# Designing a nanobody against a Morganellaceae phage protein

The target was a phage protein from Morganellaceae, possibly a single domain of it: MINNSFHLTQIIASVWGDPSDITDAIWQAGYRKPERGEKEIAALTIDIMEGVPDIVPYNLRPKNLDDILSWELNDIIFDATWSDKVTPAGVAKIILENGYQKGGE

The starting binder was this nanobody, numbered sequentially along the chain: QVQLQESGGGLVQAGGSLRLSCAASGFTFSLANMGWYRQAPGKEREFVAAIRSVINIRYADSVKGRFTISRDNAKNTVYLQMNSLKPEDTAVYYCAAILLAGGGSTEYWGQGTQVTVSS

Predicted starting complex, target first:
């Protein structure tokens, strides 16, 4: 079903601009990667923490799993919005290609 | 009228440092994703670094740990601090601004500043 592609595109278009606003909107709409194992999450945590710029103040650094996972999403979105000729549909495609989905319960 | 003016390029020995600046005008600077690209002779232009805010900063793998991008919204200026320079960093460095508006993107480019790193 293609509802997630259309829905995600509409969300992104409604907050088109700041990658952090796009990230927040997608996160609040419930988009997540499927649950990952302990070893994969540990590796991701190391990658994210090593990639946090030195100038980021302590209170803005990731502190828990949700911070790590949302930082991962933000990195993907910022990278996608820095690509040439980017559109909301293009960003939505990249997010879906990275395995994000809205939970079905 | 949009302008991006790079400065700070020059000749430097390997291991040295340079600080590039890019002064911007003609658009709302605080709303732009700012960044740097470089192009060496005979090569395609390649991404170096981008910044939107302190939490939205990216670097190419080849420059991580050596280059630092920053911005000063009060001065409408973006900076690239380049340390531990290598001959491979020799290129024309371009300032770029990307604004996301109207369901798409608008890109602005500077004229470039030459960085030459001698061995």
């Amino acid at each position: 079903m293609i509802n997630n592609s259309f829905h995600l595109t509409q969300i992104i278009a409604s907050v088109w601009g700041d990658p952090s606003d796009i990230t927040d909107a997608i996160w609040q709409a419930g988009y997540r990667k499927p649950e990952r194992g302990e070893k994969e999450i540990a590796a991701l945590t190391i990658d994210i923490m090593e990639g946090v710029p030195d100038i980021v103040p302590y209170n803005l650094r990731p502190k828990n799993l949700d911070d790590i996972l949302s930082w991962e999403l933000n990195d993907i979105i910022f990278d996608a919005t820095w690509s040439d000729k980017v559109t909301p549909a293009g960003v939505a495609k990249i997010i879906l290609e990275n395995g994000y989905q809205k939970g079905g319960e | 009228q949009v302008q991006l003016q790079e400065s700070g390029g020059g000749l430097v020995q390997a291991g040295g440092s340079l600080r590039l600046s890019c002064a911007a005008s003609g658009f709302t600077f605080s709303l732009a994703n700012m960044g740097w690209y470089r192009q060496a002779p005979g090569k395609e232009r390649e991404f170096v670094a981008a910044i939107r805010s302190v939490i939205n900063i990216r670097y190419a793998d080849s420059v991580k740990g050596r280059f630092t991008i920053s911005r000063d919204n009060a001065k409408n200026t973006v900076y690239l601090q380049m340390n531990s320079l290598k001959p491979e960093d020799t290129a024309v460095y371009y300032c770029a601004a990307i604004l996301l508006a109207g369901g798409g993107s608008t890109e602005y480019w500077g004229q470039g500043t030459q960085v030459t790193v001698s061995s």

All structures and outcomes here came from computational prediction rather than measurement, and real binding may differ.

## Binder residues around target W82 and F78

The first mutant carried I98K in the binder's CDR3, where isoleucine had rested against target W82. It ranked better than the starting design and became the incumbent, the design on which further mutations were made. K98 kept the W82 contact and added hydrogen bonds to the backbone of target W82 and S83, although binder F47 lost touch with W82. Lysine probably suited the site because its hydrocarbon stem can lie against a ring while its amine reaches backbone carbonyls.

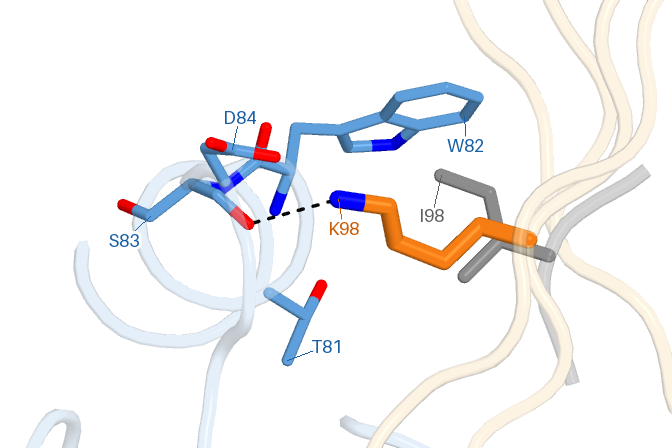
I98K beside target T81, W82, S83 and D84, with the old side chain in gray, the new one in orange and target residues in blue. In every panel, a dashed line is a polar contact in that particular model; the description keeps to bonds found in a majority of the models.

In CDR2, R58K replaced an arginine that lay against target F78 and D79 and formed a salt bridge with the latter. Predicted binding was essentially unchanged, and R58 stayed. Lysine reproduced those contacts, and binder F47 regained target W82. The two positive side chains appeared interchangeable here.

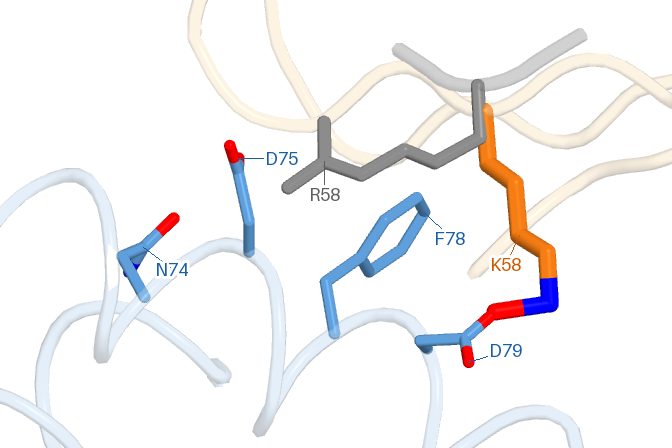
R58K with target N74, D75, F78 and D79.

The CDR1 mutation N33V changed an asparagine that touched target W82. This mutant ranked level with the incumbent and was not kept. Valine reached target P19 and F78 as well as W82. Binder Y37 and F47 also gained contacts with W82, while binder N56 switched its hydrogen bond from target S20 to N74. Why the added contacts brought no benefit was unclear.

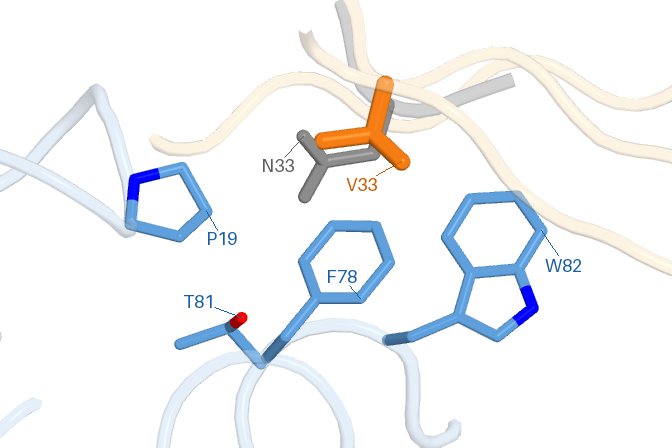
N33V among target P19, F78, T81 and W82.

## CDR3 near target S83 and W16

K98L removed the lysine that lay on target W82 and bonded to the backbone of W82 and S83. Predicted binding was weaker, so K98 remained. Leucine still touched W82 but could not make those hydrogen bonds, and binder S105 lost its bond to the backbone of target V86. With both leucine and isoleucine ranking below lysine, the amine seemed to supply something that hydrophobic contact alone could not.

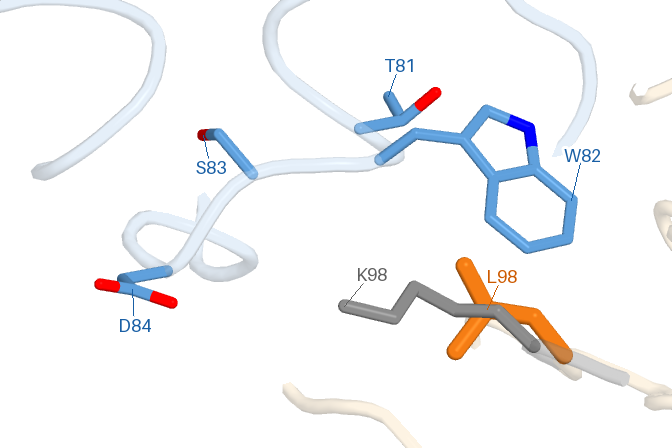
K98L next to target T81, W82, S83 and D84.

The next mutant combined L99I and A101E in CDR3. L99 had made no consistent contact with the target, and A101 had only grazed target W16. The pair ranked better, and both mutations entered the incumbent. I99 and E101 were no more engaged than their predecessors, and the bond from binder S105 to the target V86 backbone disappeared. The contacts did not explain the gain, and neither mutation could be credited separately.

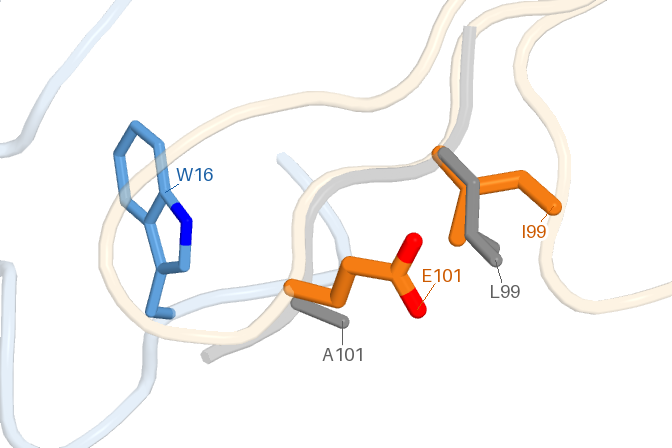
L99I and A101E near target W16.

Between those positions, L100I altered a leucine nestled against target W16, G17 and T81. The mutant ranked worse and was dropped. Isoleucine met the same residues, and binder R58 picked up a contact with target D75. Shape was the likely cause: isoleucine branches closer to the backbone and may have fitted the same surface less comfortably.

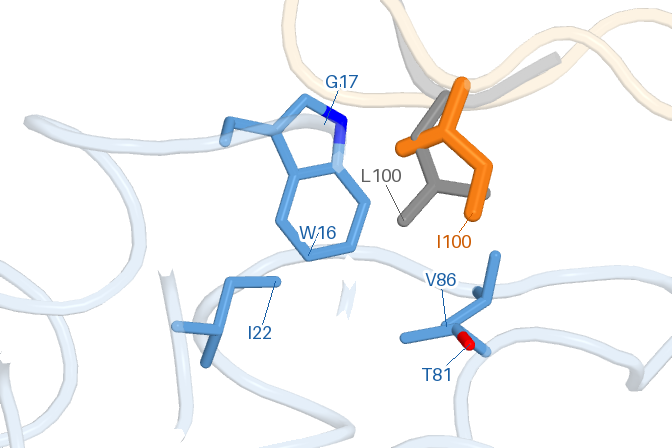
L100I with target W16, G17, I22, T81 and V86.

## CDR1 and CDR2 at target D18, P19 and F78

N33L in CDR1 was paired with R52K in CDR2. In the incumbent, N33 touched target F78 and W82, while R52 lay against target D18, P19 and F78 and formed a salt bridge with D18. Predicted binding was stronger, and both mutations were carried forward. L33 spanned target P19, F78, T81 and W82, and K52 kept the salt bridge and the F78 contact. Binder I55 gained a backbone hydrogen bond to target N74, while binder N56 lost its bond to target S20. Leucine plausibly filled this largely nonpolar patch more fully, though its share of the gain was not isolated.

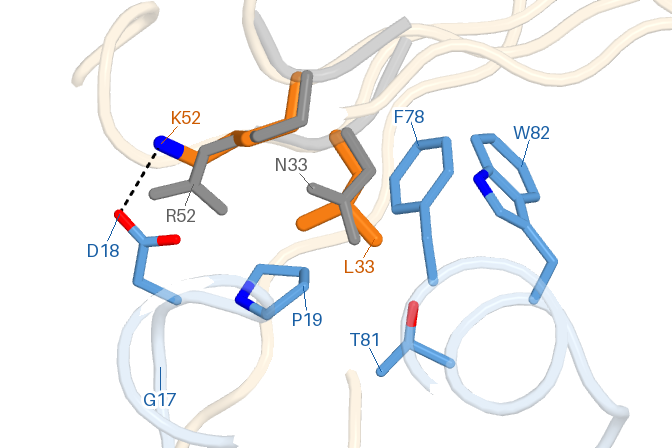
N33L and R52K facing target G17, D18, P19, F78, T81 and W82.

L33T and R58I then changed the leucine covering target P19, F78, T81 and W82, together with the arginine that touched target F78 and paired with D79. This mutant ranked far worse, leaving the incumbent in place. T33 reached only F78 and W82. I58 still touched F78 and D79 but had no salt bridge, and binder A96 gained a contact with target W82. The cost could have come from thinner coverage at binder position 33, a poor fit or lost charge at 58, or both.

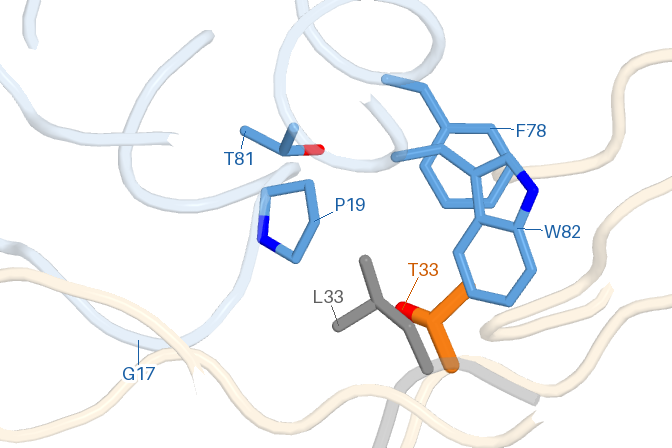
L33T with target G17, P19, F78, T81 and W82.

Within CDR2, K52R was combined with N56P. K52 had formed the salt bridge to target D18, N56 had hydrogen-bonded to target N74, and both had touched target F78. Predicted binding was far weaker, and neither mutation was kept. The binder could not be placed reliably on the target, so no new contacts could be read. Since earlier designs had accommodated R52, suspicion fell on proline, which lacks asparagine's hydrogen-bonding groups and restricts the loop's backbone.

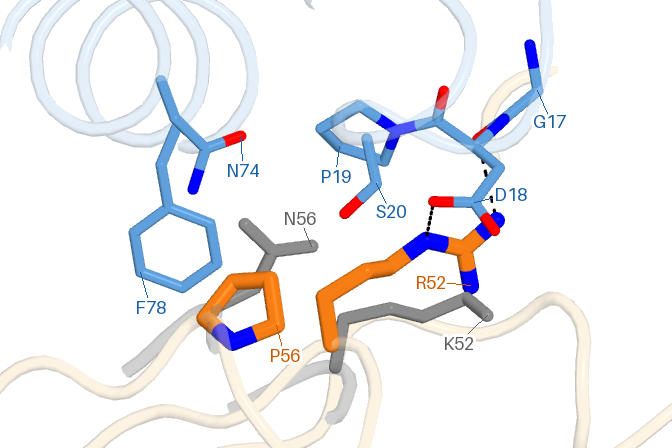
K52R and N56P with target G17, D18, P19, S20, N74 and F78.

## Across the CDR2 and CDR3 loops

Another mutant joined I55V in CDR2 with E101R in CDR3. Binder I55 had leaned on target W71 and bonded through its backbone to target N74, whereas E101 had merely brushed target W16. The combination ranked worse and was set aside. V55 preserved the isoleucine's contacts, R101 remained marginal, and binder N56 regained its bond to target S20. A smaller hydrophobic side chain or the charge reversal might have mattered, but the contacts gave no clear explanation.

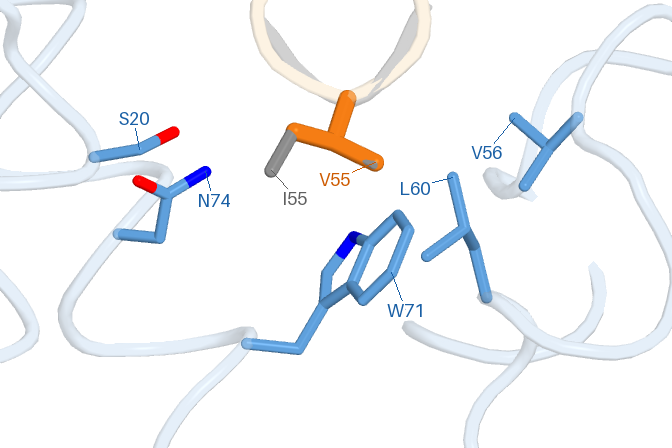
Binder I55V beside target S20, V56, L60, W71 and N74.

V54W and K98N also spanned these loops. Binder V54 had touched the target's I55, and K98 had rested on target W82 while bonding to the backbone of T81, W82 and S83. The result was much weaker predicted binding, and the incumbent stood. W54 met target P57 instead, while N98 retained only the bond to T81. Asparagine was probably too short to replace lysine, although the bulky tryptophan may also have contributed.

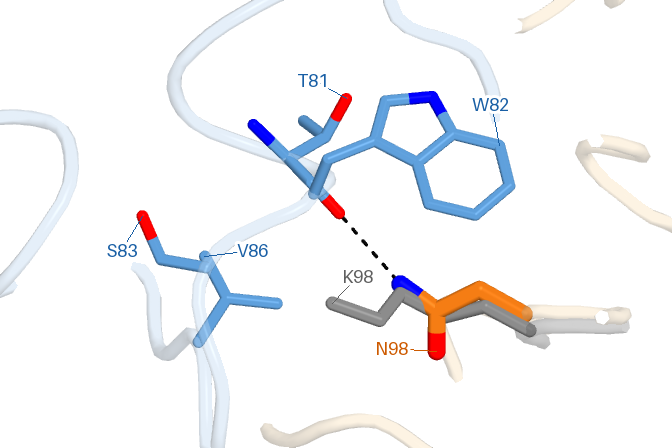
K98N near target T81, W82, S83 and V86.

N56P was next tried alongside S105D in CDR3. N56 had bonded to target N74 and touched F78, while S105 had made only glancing contact with target V86. The mutant ranked far worse and was discarded. No dependable bound arrangement emerged. A similar result from both proline-containing mutants strengthened the case against P56, but it was never tested alone, and the added negative charge could have played a part.

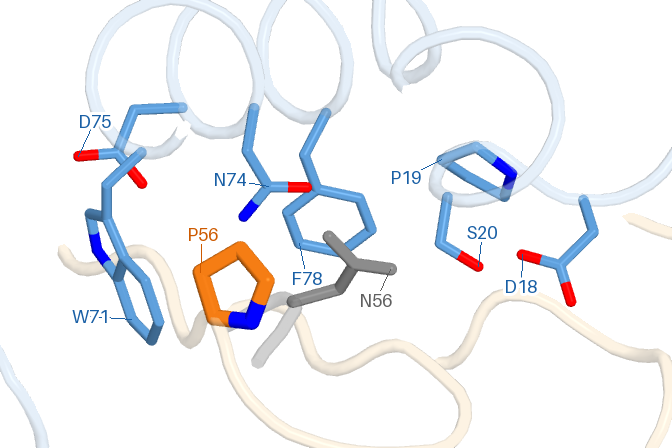
N56P, overlaid on the earlier design's pose, with target D18, P19, S20, W71, N74, D75 and F78.

## The surface surrounding target W82

R58M exchanged the CDR2 arginine that contacted target F78 and formed a salt bridge with D79. It ranked better, and M58 joined the incumbent. Methionine gave up the salt bridge but stayed against F78 and D79 and extended to target W82, which binder A96 now touched too. A flexible nonpolar chain apparently suited these aromatic rings better than either arginine or lysine. Isoleucine at this position had not reached W82, which suggested that length and flexibility mattered, though that mutant also carried L33T.

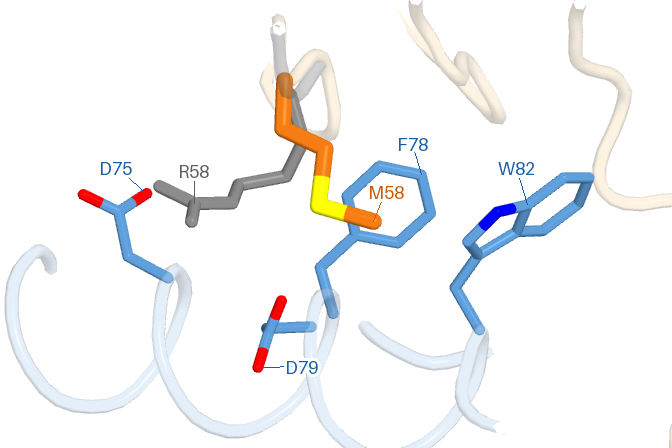
R58M against target D75, F78, D79 and W82.

In CDR3, K98V came together with G104F. K98 had touched target W82 and bonded to the backbone of W82 and S83, and the backbone of G104 had bonded to target W16. Predicted binding became far weaker, so both residues stayed as they were. The modelled complex was too uncertain to interpret. Valine cannot supply lysine's hydrogen bonds, and phenylalanine may have crowded or reshaped the loop, so either could have been responsible.

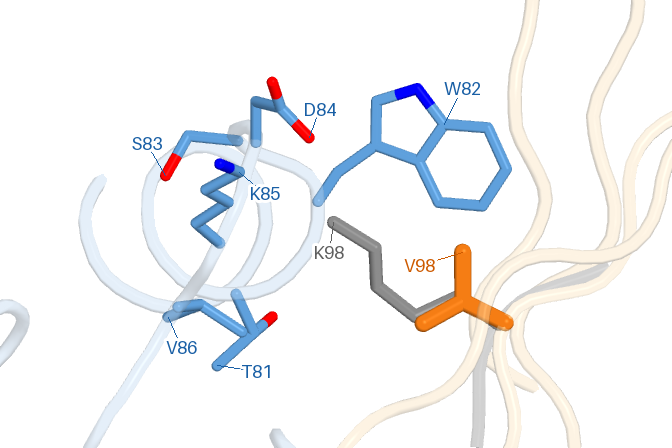
K98V, superimposed on the earlier design's pose, along target T81 through V86.

L33D put an aspartate in place of the CDR1 leucine that contacted target P19, F78, T81 and W82. On its own, this mutation ranked far worse, and L33 was retained. The prediction offered no trustworthy placement of the binder. Burying a carboxylate among proline and aromatic rings, with no positive partner, was probably too costly. Neutral asparagine had been accommodated here, which pointed to charge as a particular problem.

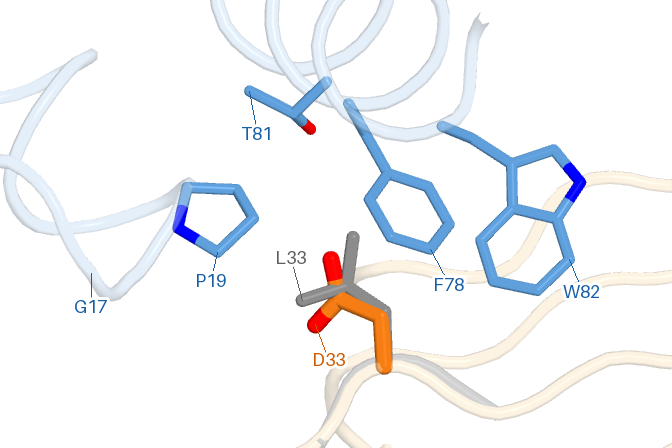
L33D, laid over the earlier design's pose, with target G17, P19, F78, T81 and W82.

## CDR3 near target W16 and D84

L100I was tested again in the updated incumbent, where leucine still sat against target W16, G17 and T81. Predicted binding was weaker, and L100 stayed. Isoleucine once more had the same neighbors as leucine. Seeing the penalty in two backgrounds supported a preference for leucine's shape, which the identity of its partners could not reveal.

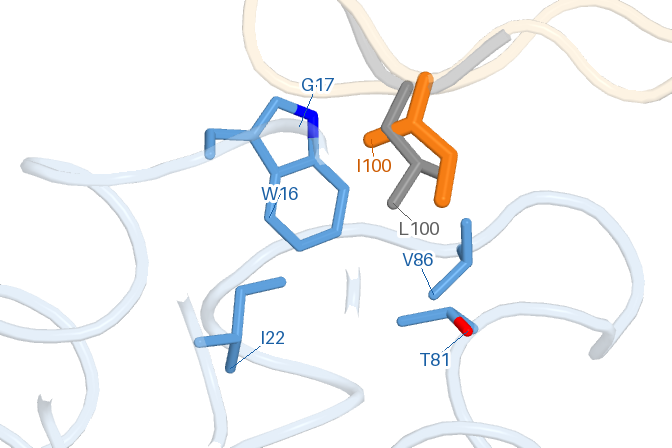
L100I among target W16, G17, I22, T81 and V86.

E107D shortened a CDR3 glutamate that lay near the like charge of target D84. The ranking hardly moved, and the incumbent kept E107. Aspartate remained close to D84, so any repulsion presumably persisted. Binder K98 lost its hydrogen bond to the target W82 backbone without an evident penalty, suggesting that this particular bond was dispensable.

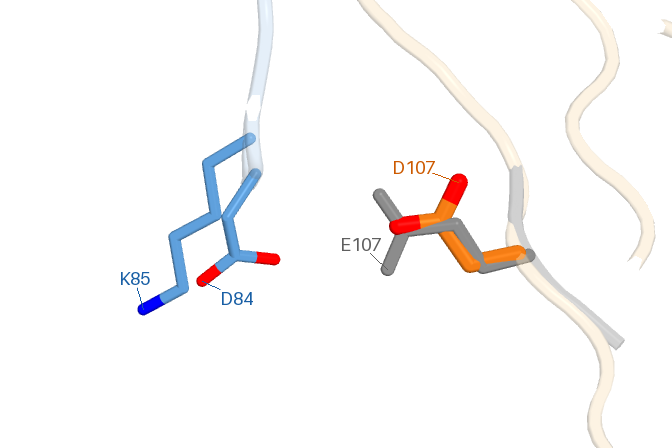
E107D beside target D84 and K85.

## The whole interface

The best design overall was the incumbent established by R58M. It carried N33L, R52K, R58M, I98K, L99I and A101E, ranked far better than the starting nanobody, and had a confidently predicted interface.

Its sequence was: QVQLQESGGGLVQAGGSLRLSCAASGFTFSLALMGWYRQAPGKEREFVAAIKSVINIMYADSVKGRFTISRDNAKNTVYLQMNSLKPEDTAVYYCAAKILEGGGSTEYWGQGTQVTVSS

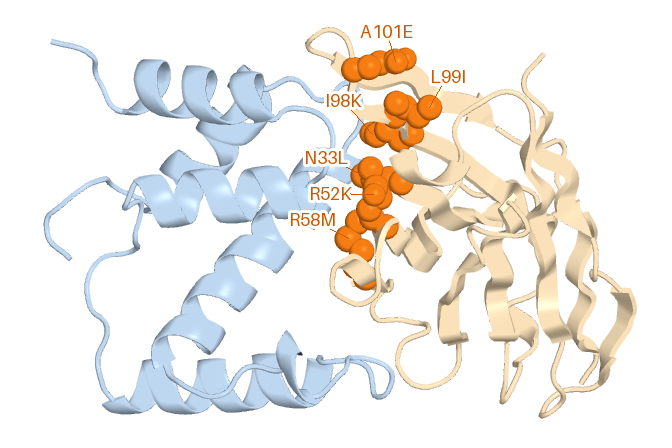
The whole final complex, with the target in pale blue, the binder in pale orange and side chains that differ from the start as orange spheres.

The predictions favored a binder that surrounded target F78 and W82 with well-fitting nonpolar side chains. Leucine at binder position 33 and methionine at 58 touched both rings, as did A50, while binder Y37, F47 and A96 gathered around W82. Lysine was preferred at binder position 98, probably for its ability to lie on W82 and bond to the nearby target backbone. At binder position 100, leucine was favored over isoleucine against target W16, G17 and T81.

Around that center, the best design kept a positive residue at binder position 52 for target D18, isoleucine at 55 for target W71, asparagine at 56 for target N74, and glycine at 104 bonding to target W16. Those preferences were less certain, because each position was changed only alongside another. The predictions argued against aspartate at binder position 33 and against trading K98 for a purely hydrophobic residue. With less certainty, they also disfavored proline at 56, a short side chain at 98, threonine at 33 combined with isoleucine at 58, and large aromatic residues at 54 or 104.